# Side-chain substitutions in a minibinder against Tn3 resolvase

The target was transposon Tn3 resolvase from Enterobacterales.

Target sequence: MRLFGYARVSTSQQSLDTQKKALIDAGVAKHRLFSDKGSGSHINRDGLQLLKIKVECGDIILVKKLDRLGRDTADMIQLIKEFDSMGVAVRFLDDGISTEGTMGKMVVTILSRGGRSRKTKNFGTNK

Starting binder: DEEMIVTFSDGTEVLARIRREGPKAAAIRLIYRGNKFVILLSDKGDLLIMFKTPKGEKKAIYANDEEGDLTMEDVFEIVDMIVNN

This is the structural model for those sequences.
Amino acid sequence: MRLFGYARVSTSQQSLDTQKKALIDAGVAKHRLFSDKGSGSHINRDGLQLLKIKVECGDIILVKKLDRLGRDTADMIQLIKEFDSMGVAVRFLDDGISTEGTMGKMVVTILSRGGRSRKTKNFGTNK
Amino acid sequence: DEEMIVTFSDGTEVLARIRREGPKAAAIRLIYRGNKFVILLSDKGDLLIMFKTPKGEKKAIYANDEEGDLTMEDVFEIVDMIVNN
């Protein structure tokens, strides 16, 4: 098992350095730490591309926060699925969750059984 | 971030924290019966449920709704089934 790290920021080098330190403190060797800087749908993700090339089945990628892996939920899910297909798990340090263990597929057809009633309340938003 | 109270089948009311990414996509966090959930719902109909059980086991479940109709209510029904099934 090898530990890799991935860090990403839009602009702040200080925030990038903080992420890198957290990943190194969590056990990632400096030569296994990859990073990117930039935002938006057209960002250059050279660090992520190198990471994909380097990882092998049984490796684990450490990321500080969920939103440091991808730009949005679609991107994050796609990346997680891609790594899973390679036998590579992702750990999210701040959230304390990971993609390790059994990746199951849940059958969505329960939603088409009709008729199920439930109560959901919204307290409204912030403030 | 938005907050919502969800009532599960056992009558428990749980606070869910929601970070929306438009009308169909969100990141959802909640703790229910000692299970810590982080859930990703995409505008492509993909659903990824990551959770840590009370015993400390880390699990992930992936689903795709081909019709793209998944709602927040549907997500909470799935959480109910995971915990209470």

All structures and binding effects described here were computed, and none was tested experimentally.

## Round 1: L40W

The L40W variant's engagement with the target likely fell far below that of the starting design, which remained the reference. Leu40, on binder strand 4, had nestled against target Leu66, Thr73, Met76 and Ile77. With tryptophan, no reliable binding mode emerged, suggesting that the indole was too large for this mostly hydrophobic patch.

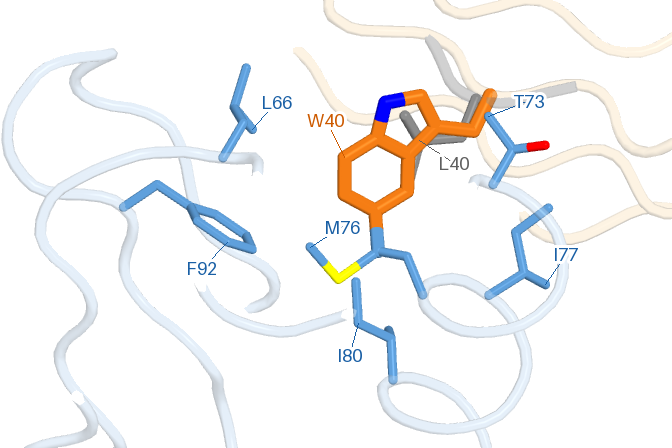
L40W, with the old side chain gray, the new one orange, and target Leu66, Thr73, Met76, Ile77, Ile80 and Phe92 blue. These views use one predicted model apiece and draw its polar contacts as dashes; the text follows the consensus of the predictions, so the two can differ.

## Round 2: E73W

The interface after E73W was plausibly as stable as before. Neither side chain at this position in binder helix 1 kept contact with the target, so the added hydrophobic surface presumably went unused. The reference stood.

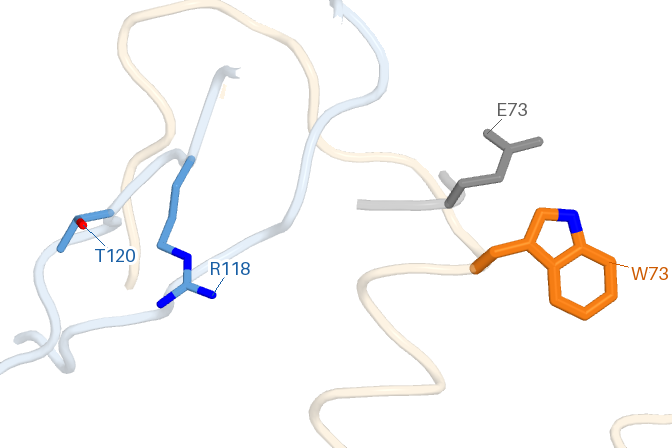
E73W, with target Arg118 and Thr120.

## Round 3: G68R

G68R likely made a better binder, and the variant became the reference. The loop glycine had no lasting contact, and arginine only grazed target Ile110. However, the binder shifted, bringing its Ala63 and Ile78 against target Met106 and Val108, respectively. That repositioning may have mattered more than the charge.

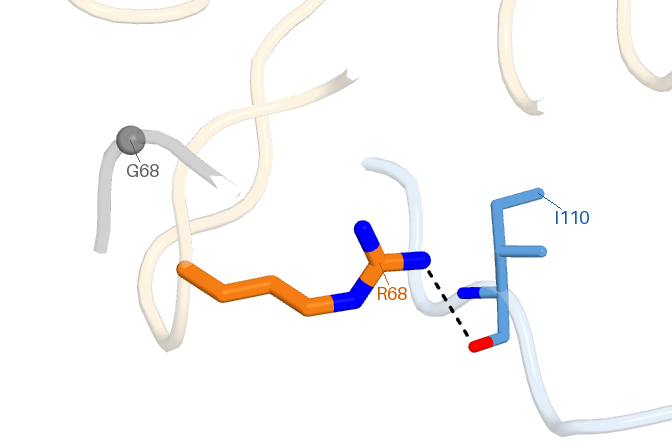
G68R near target Ile110, with the old binder superposed on the new pose.

## Round 4: V38T and S42T

The predicted consequence of V38T with S42T was greatly weakened binding, and both were dropped. On binder strand 4, Val38 had touched target Leu66, Asp95 and Ile97, and Ser42 had met target Ala74. The variant could not be placed reliably. A hydroxyl among hydrophobic neighbors at 38 or crowding at 42 could have been responsible.

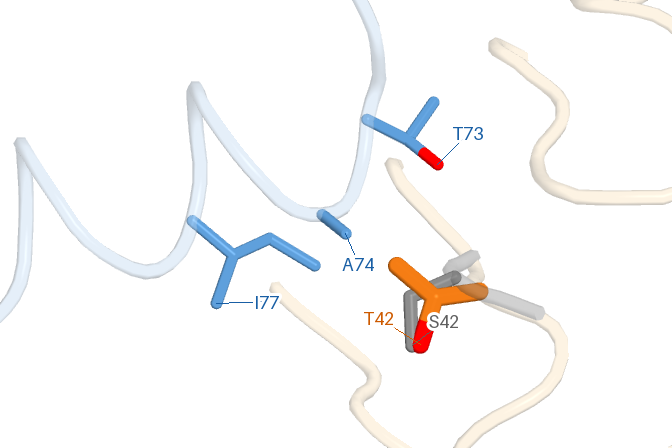
S42T near target Thr73, Ala74 and Ile77, with the variant superposed on the earlier pose.

## Round 5: D1L and L40H

D1L with L40H was predicted to weaken binding severely and was not kept. The binder's Asp1 had made no lasting contact, so the lack of a convincing complex more likely reflected the loss of its Leu40. Histidine, like tryptophan, put a rigid ring where an aliphatic chain had fitted.

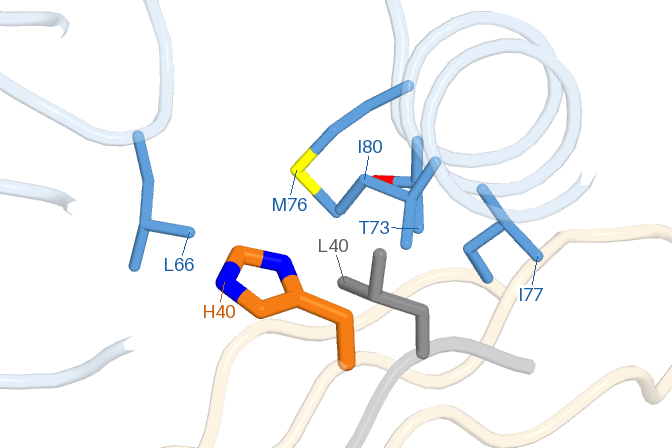
L40H, with target Leu66, Thr73, Met76, Ile77 and Ile80.

## Round 6: I61Y and Y62E

With I61Y and Y62E, predicted affinity was maintained, and the reference stood. On binder strand 6, Tyr61 kept the contact with target Met106 and added Gly104. The binder's Glu62 traded tyrosine's packing on target Ile77 and Lys81 for a salt bridge to that lysine. Its backbone hydrogen bonds to target Gly104 and Met106 survived.

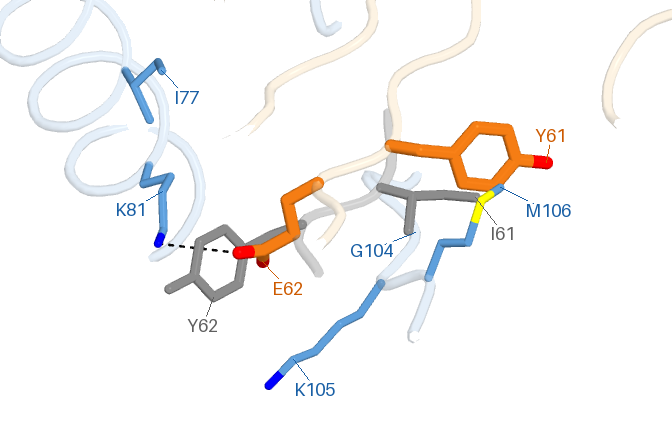
I61Y and Y62E, with target Ile77, Lys81, Gly104, Lys105 and Met106.

## Round 7: L70V

The L70V variant's engagement likely faded, and it was set aside. The loop leucine had only brushed target Ile110, and valine made no steady contact. The binder moved, and its Ala60 and Tyr62 lost their backbone hydrogen bonds to target Gly104, so the cost was probably indirect.

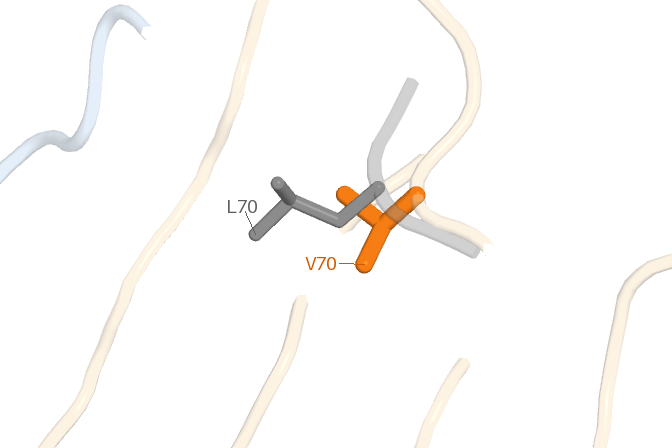
L70V, with the old binder superposed on the new pose and no target residue close enough to draw.

## Round 8: A25G and F76L

After A25G and F76L, the interface was plausibly just as stable, and neither was retained. The binder's Ala25, in a loop, had skimmed target Thr73, while its helical Phe76 had no steady partner. Neither replacement held a contact, and an accompanying shift in pose brought no apparent net cost.

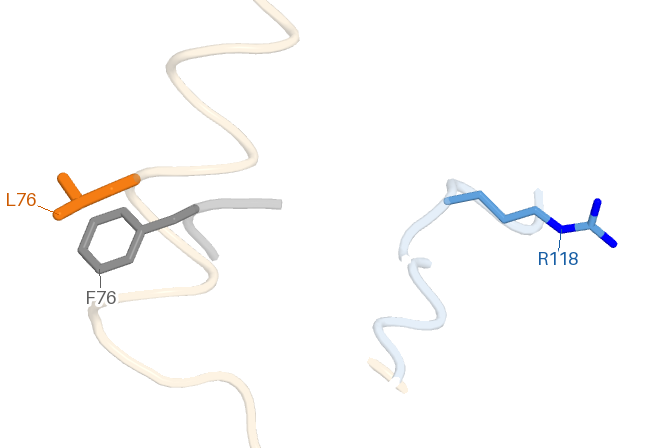
F76L, with target Arg118.

## Round 9: S42V and E77W

S42V with E77W likely made a far poorer binder than the reference, which stood. Binder Val42 reached target Thr73 and Ile77 as well as Ala74, but its neighbor Leu41 lost a backbone hydrogen bond to target Thr73. In the binder's helix, Trp77 exchanged a salt bridge with target Arg118 for packing on Lys119. As in round 4, β-branching at 42 was a suspect, though never tested alone.

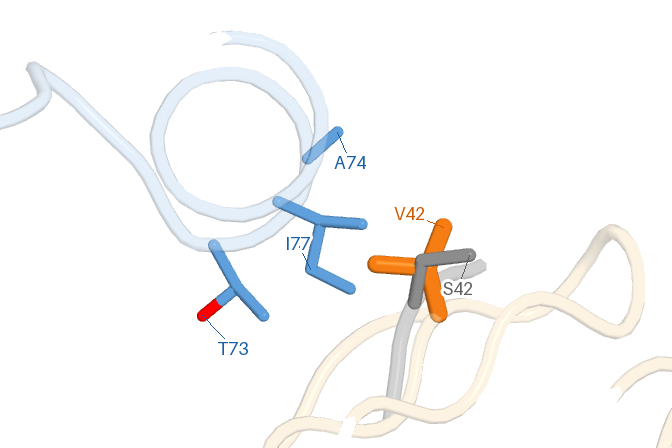
S42V near target Thr73, Ala74 and Ile77, with the old binder superposed on the new pose.

## Round 10: A27I and D46E

The computed consequence of A27I with D46E was stronger binding, and both were carried forward. On binder strand 3, Ile27 packed against target Thr73, which alanine had scarcely reached. On strand 5, Glu46 formed a salt bridge with target Lys81, whereas aspartate had merely grazed target Ile77. Extra reach at either position may have helped.

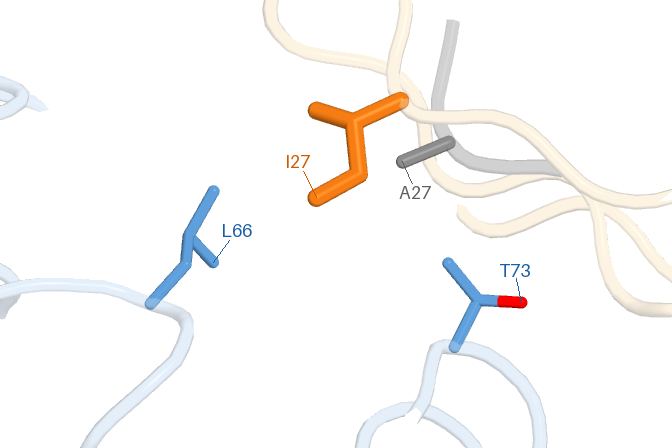
A27I, with target Leu66 and Thr73.

## Round 11: Y62S and E66L

Y62S with E66L left predicted binding unchanged and was not adopted. Binder Ser62 lost the ring's contacts with target Ile77 and Lys81 but kept the backbone pairing, while loop residue 66 still lay against target Val107. The binder's Glu46 salt bridge also disappeared, hinting that it was dispensable here.

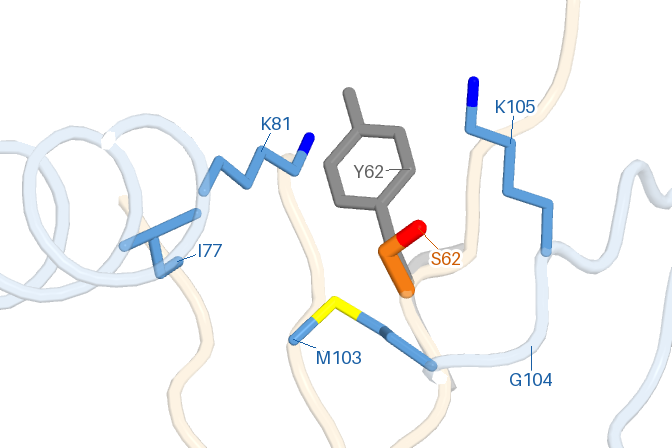
Y62S, with target Ile77, Lys81, Met103, Gly104 and Lys105.

## Round 12: E21F and A63V

With E21F and A63V, modeled affinity held level, and the reference stayed. In a binder loop, Phe21 gave up glutamate's hydrogen bonds to target Thr73 and reached Met76. On strand 6, Val63 added target Val108. The new packing may simply have balanced the lost interactions.

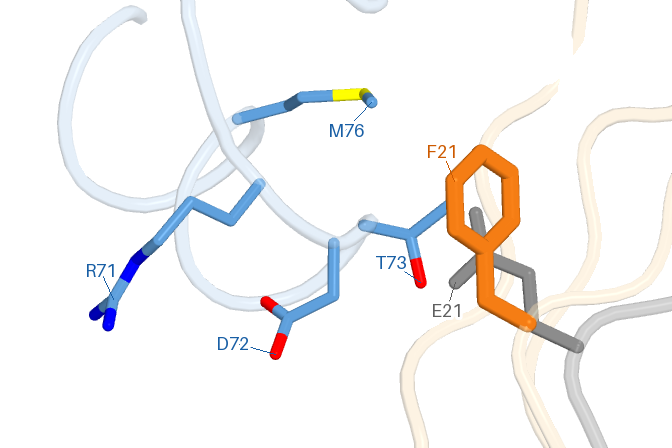
E21F, with target Arg71, Asp72, Thr73 and Met76.

## Round 13: E77R

The E77R variant's engagement likely remained steady, and it was not kept. By now this helical glutamate only brushed target Ile110, and arginine did no more with target Arg113. The position seemed too peripheral for a charge reversal to matter.

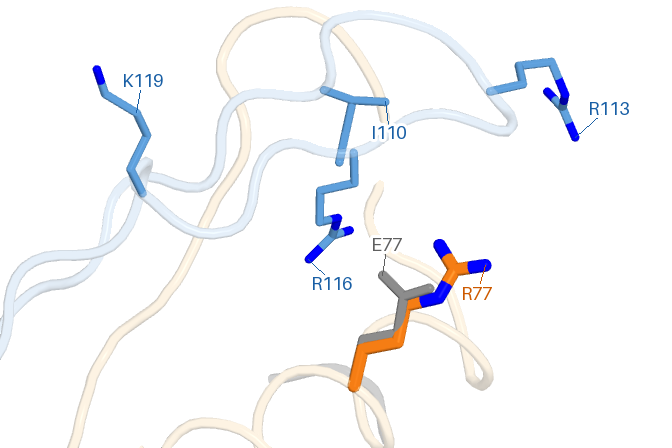
E77R, with target Ile110, Arg113, Arg116 and Lys119.

## Round 14: K59F and Y62L

The interface after K59F and Y62L was plausibly as stable as that of the reference, which stood. Binder residue 59, on strand 6, stayed at the margin. Nearby Leu62 lost target Ile77 and the hydrogen bond to Lys81, yet still touched that lysine and paired with the target's backbone, again suggesting that tyrosine was optional.

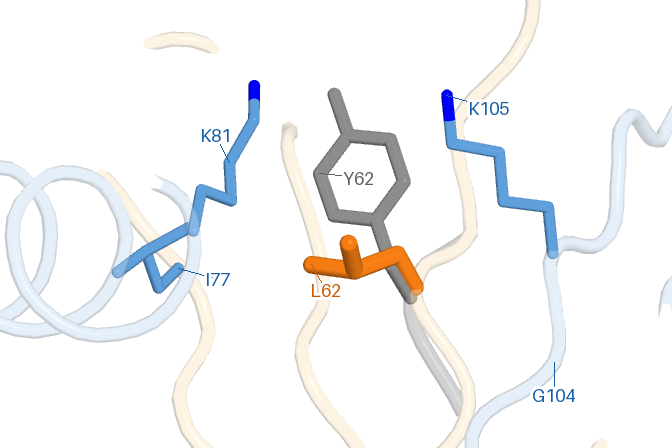
Y62L, with target Ile77, Lys81, Gly104 and Lys105.

## Round 15: A25E

A25E likely left the binder on par with the reference and was not retained. Where alanine had grazed target Thr73, glutamate hydrogen-bonded to it, though near the like charge of target Asp72. The binder's Glu21 lost its own bonds to that threonine, so one glutamate apparently stood in for the other.

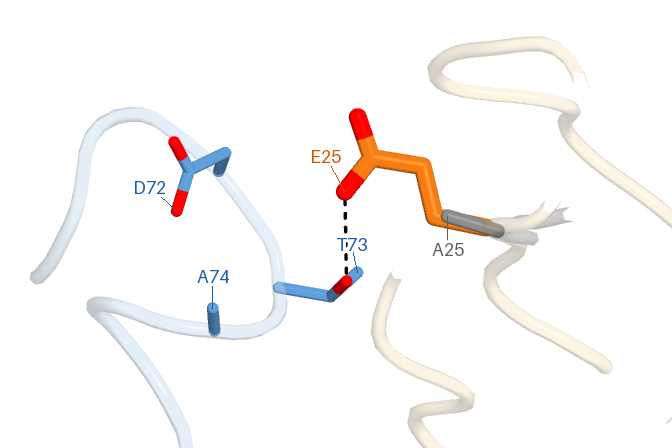
A25E, with target Asp72, Thr73 and Ala74.

## Round 16: L47A and K58D

The expected consequence of L47A with K58D was stronger binding, and this variant became the reference. On binder strand 6, Lys58 had hardly touched target Ser98 and Glu100. Aspartate hydrogen-bonded to Ser98 and paired backbone to backbone with target Gly101, perhaps outweighing repulsion from Glu100. Binder residue 47, on strand 5, only skimmed target Ile77 either way, although an indirect contribution remained possible.

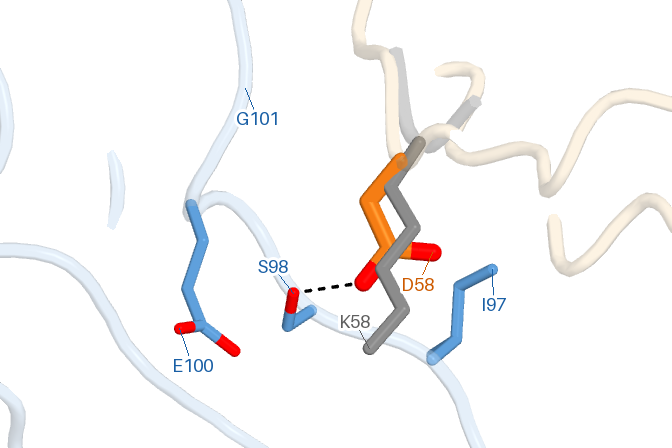
K58D, with target Ile97, Ser98, Glu100 and Gly101.

## Round 17: E21H

E21H left modeled binding unchanged and was not adopted. Histidine stayed against target Thr73 but lost glutamate's hydrogen bonds to it and the contact with target Asp72. As with phenylalanine, those bonds appeared to be replaceable.

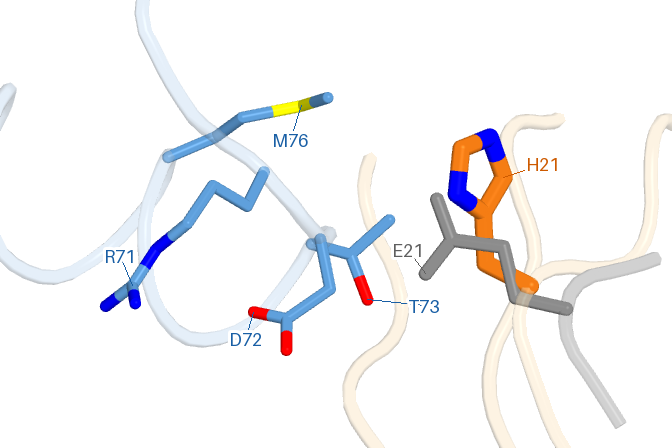
E21H, with target Arg71, Asp72, Thr73 and Met76.

## Round 18: E77Q

With E77Q, predicted affinity was maintained, and the reference stood. The binder's Glu77 no longer had a lasting partner, and glutamine only brushed target Ser117, consistent with a position at the edge of the interface.

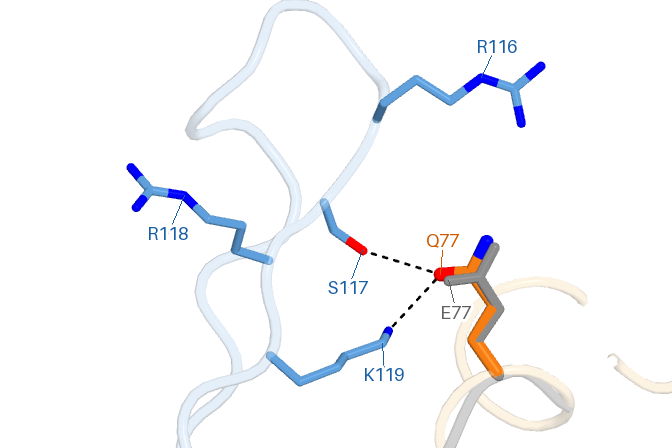
E77Q, with target Arg116, Ser117, Arg118 and Lys119.

## The best design and what the predictions favored

The best design was the round 16 variant, carrying A27I, D46E, L47A, K58D and G68R. It was predicted to bind far better than the start, through a confidently modeled interface.

Final binder: DEEMIVTFSDGTEVLARIRREGPKAAIIRLIYRGNKFVILLSDKGEALIMFKTPKGEDKAIYANDEERDLTMEDVFEIVDMIVNN

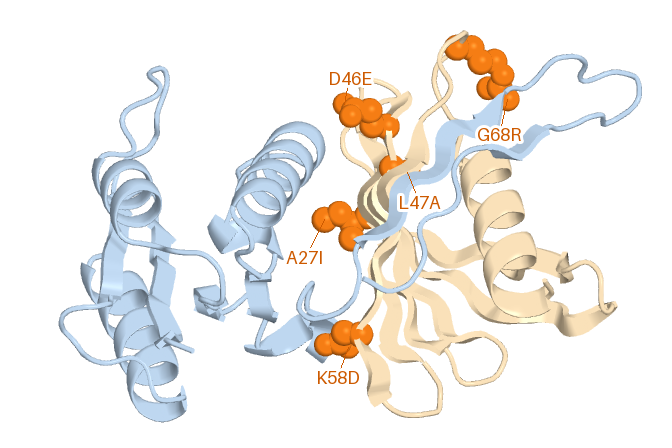
The final complex, with the target pale blue, the binder pale orange and side chains that differ from the start as orange spheres.

The predictions favored a binder sheet that covered target Leu66, Met76, Ile77, Ile80 and Ile97 with aliphatic side chains: Leu40 most clearly, alongside Val38, Leu48 and Met50. A small serine at binder position 42 and isoleucine at 27 suited the region around target Thr73. At the rim, the binder's Arg29 and Glu46 complemented target Asp95 and Lys81.

They also favored backbone pairing of binder residues 58, 60, 62 and 64 with the target's Gly101 to Val108 stretch, with aspartate at 58 and arginine at 68. Only that arginine's benefit was isolated, since the other gains came in pairs. Binder positions 21 and 62 tolerated varied side chains, and changing the charge on the helix at 73 or 77 offered nothing by itself. The models argued against rings at 40, shortening Leu70 and, less certainly, a polar residue at 38 or β-branching at 42.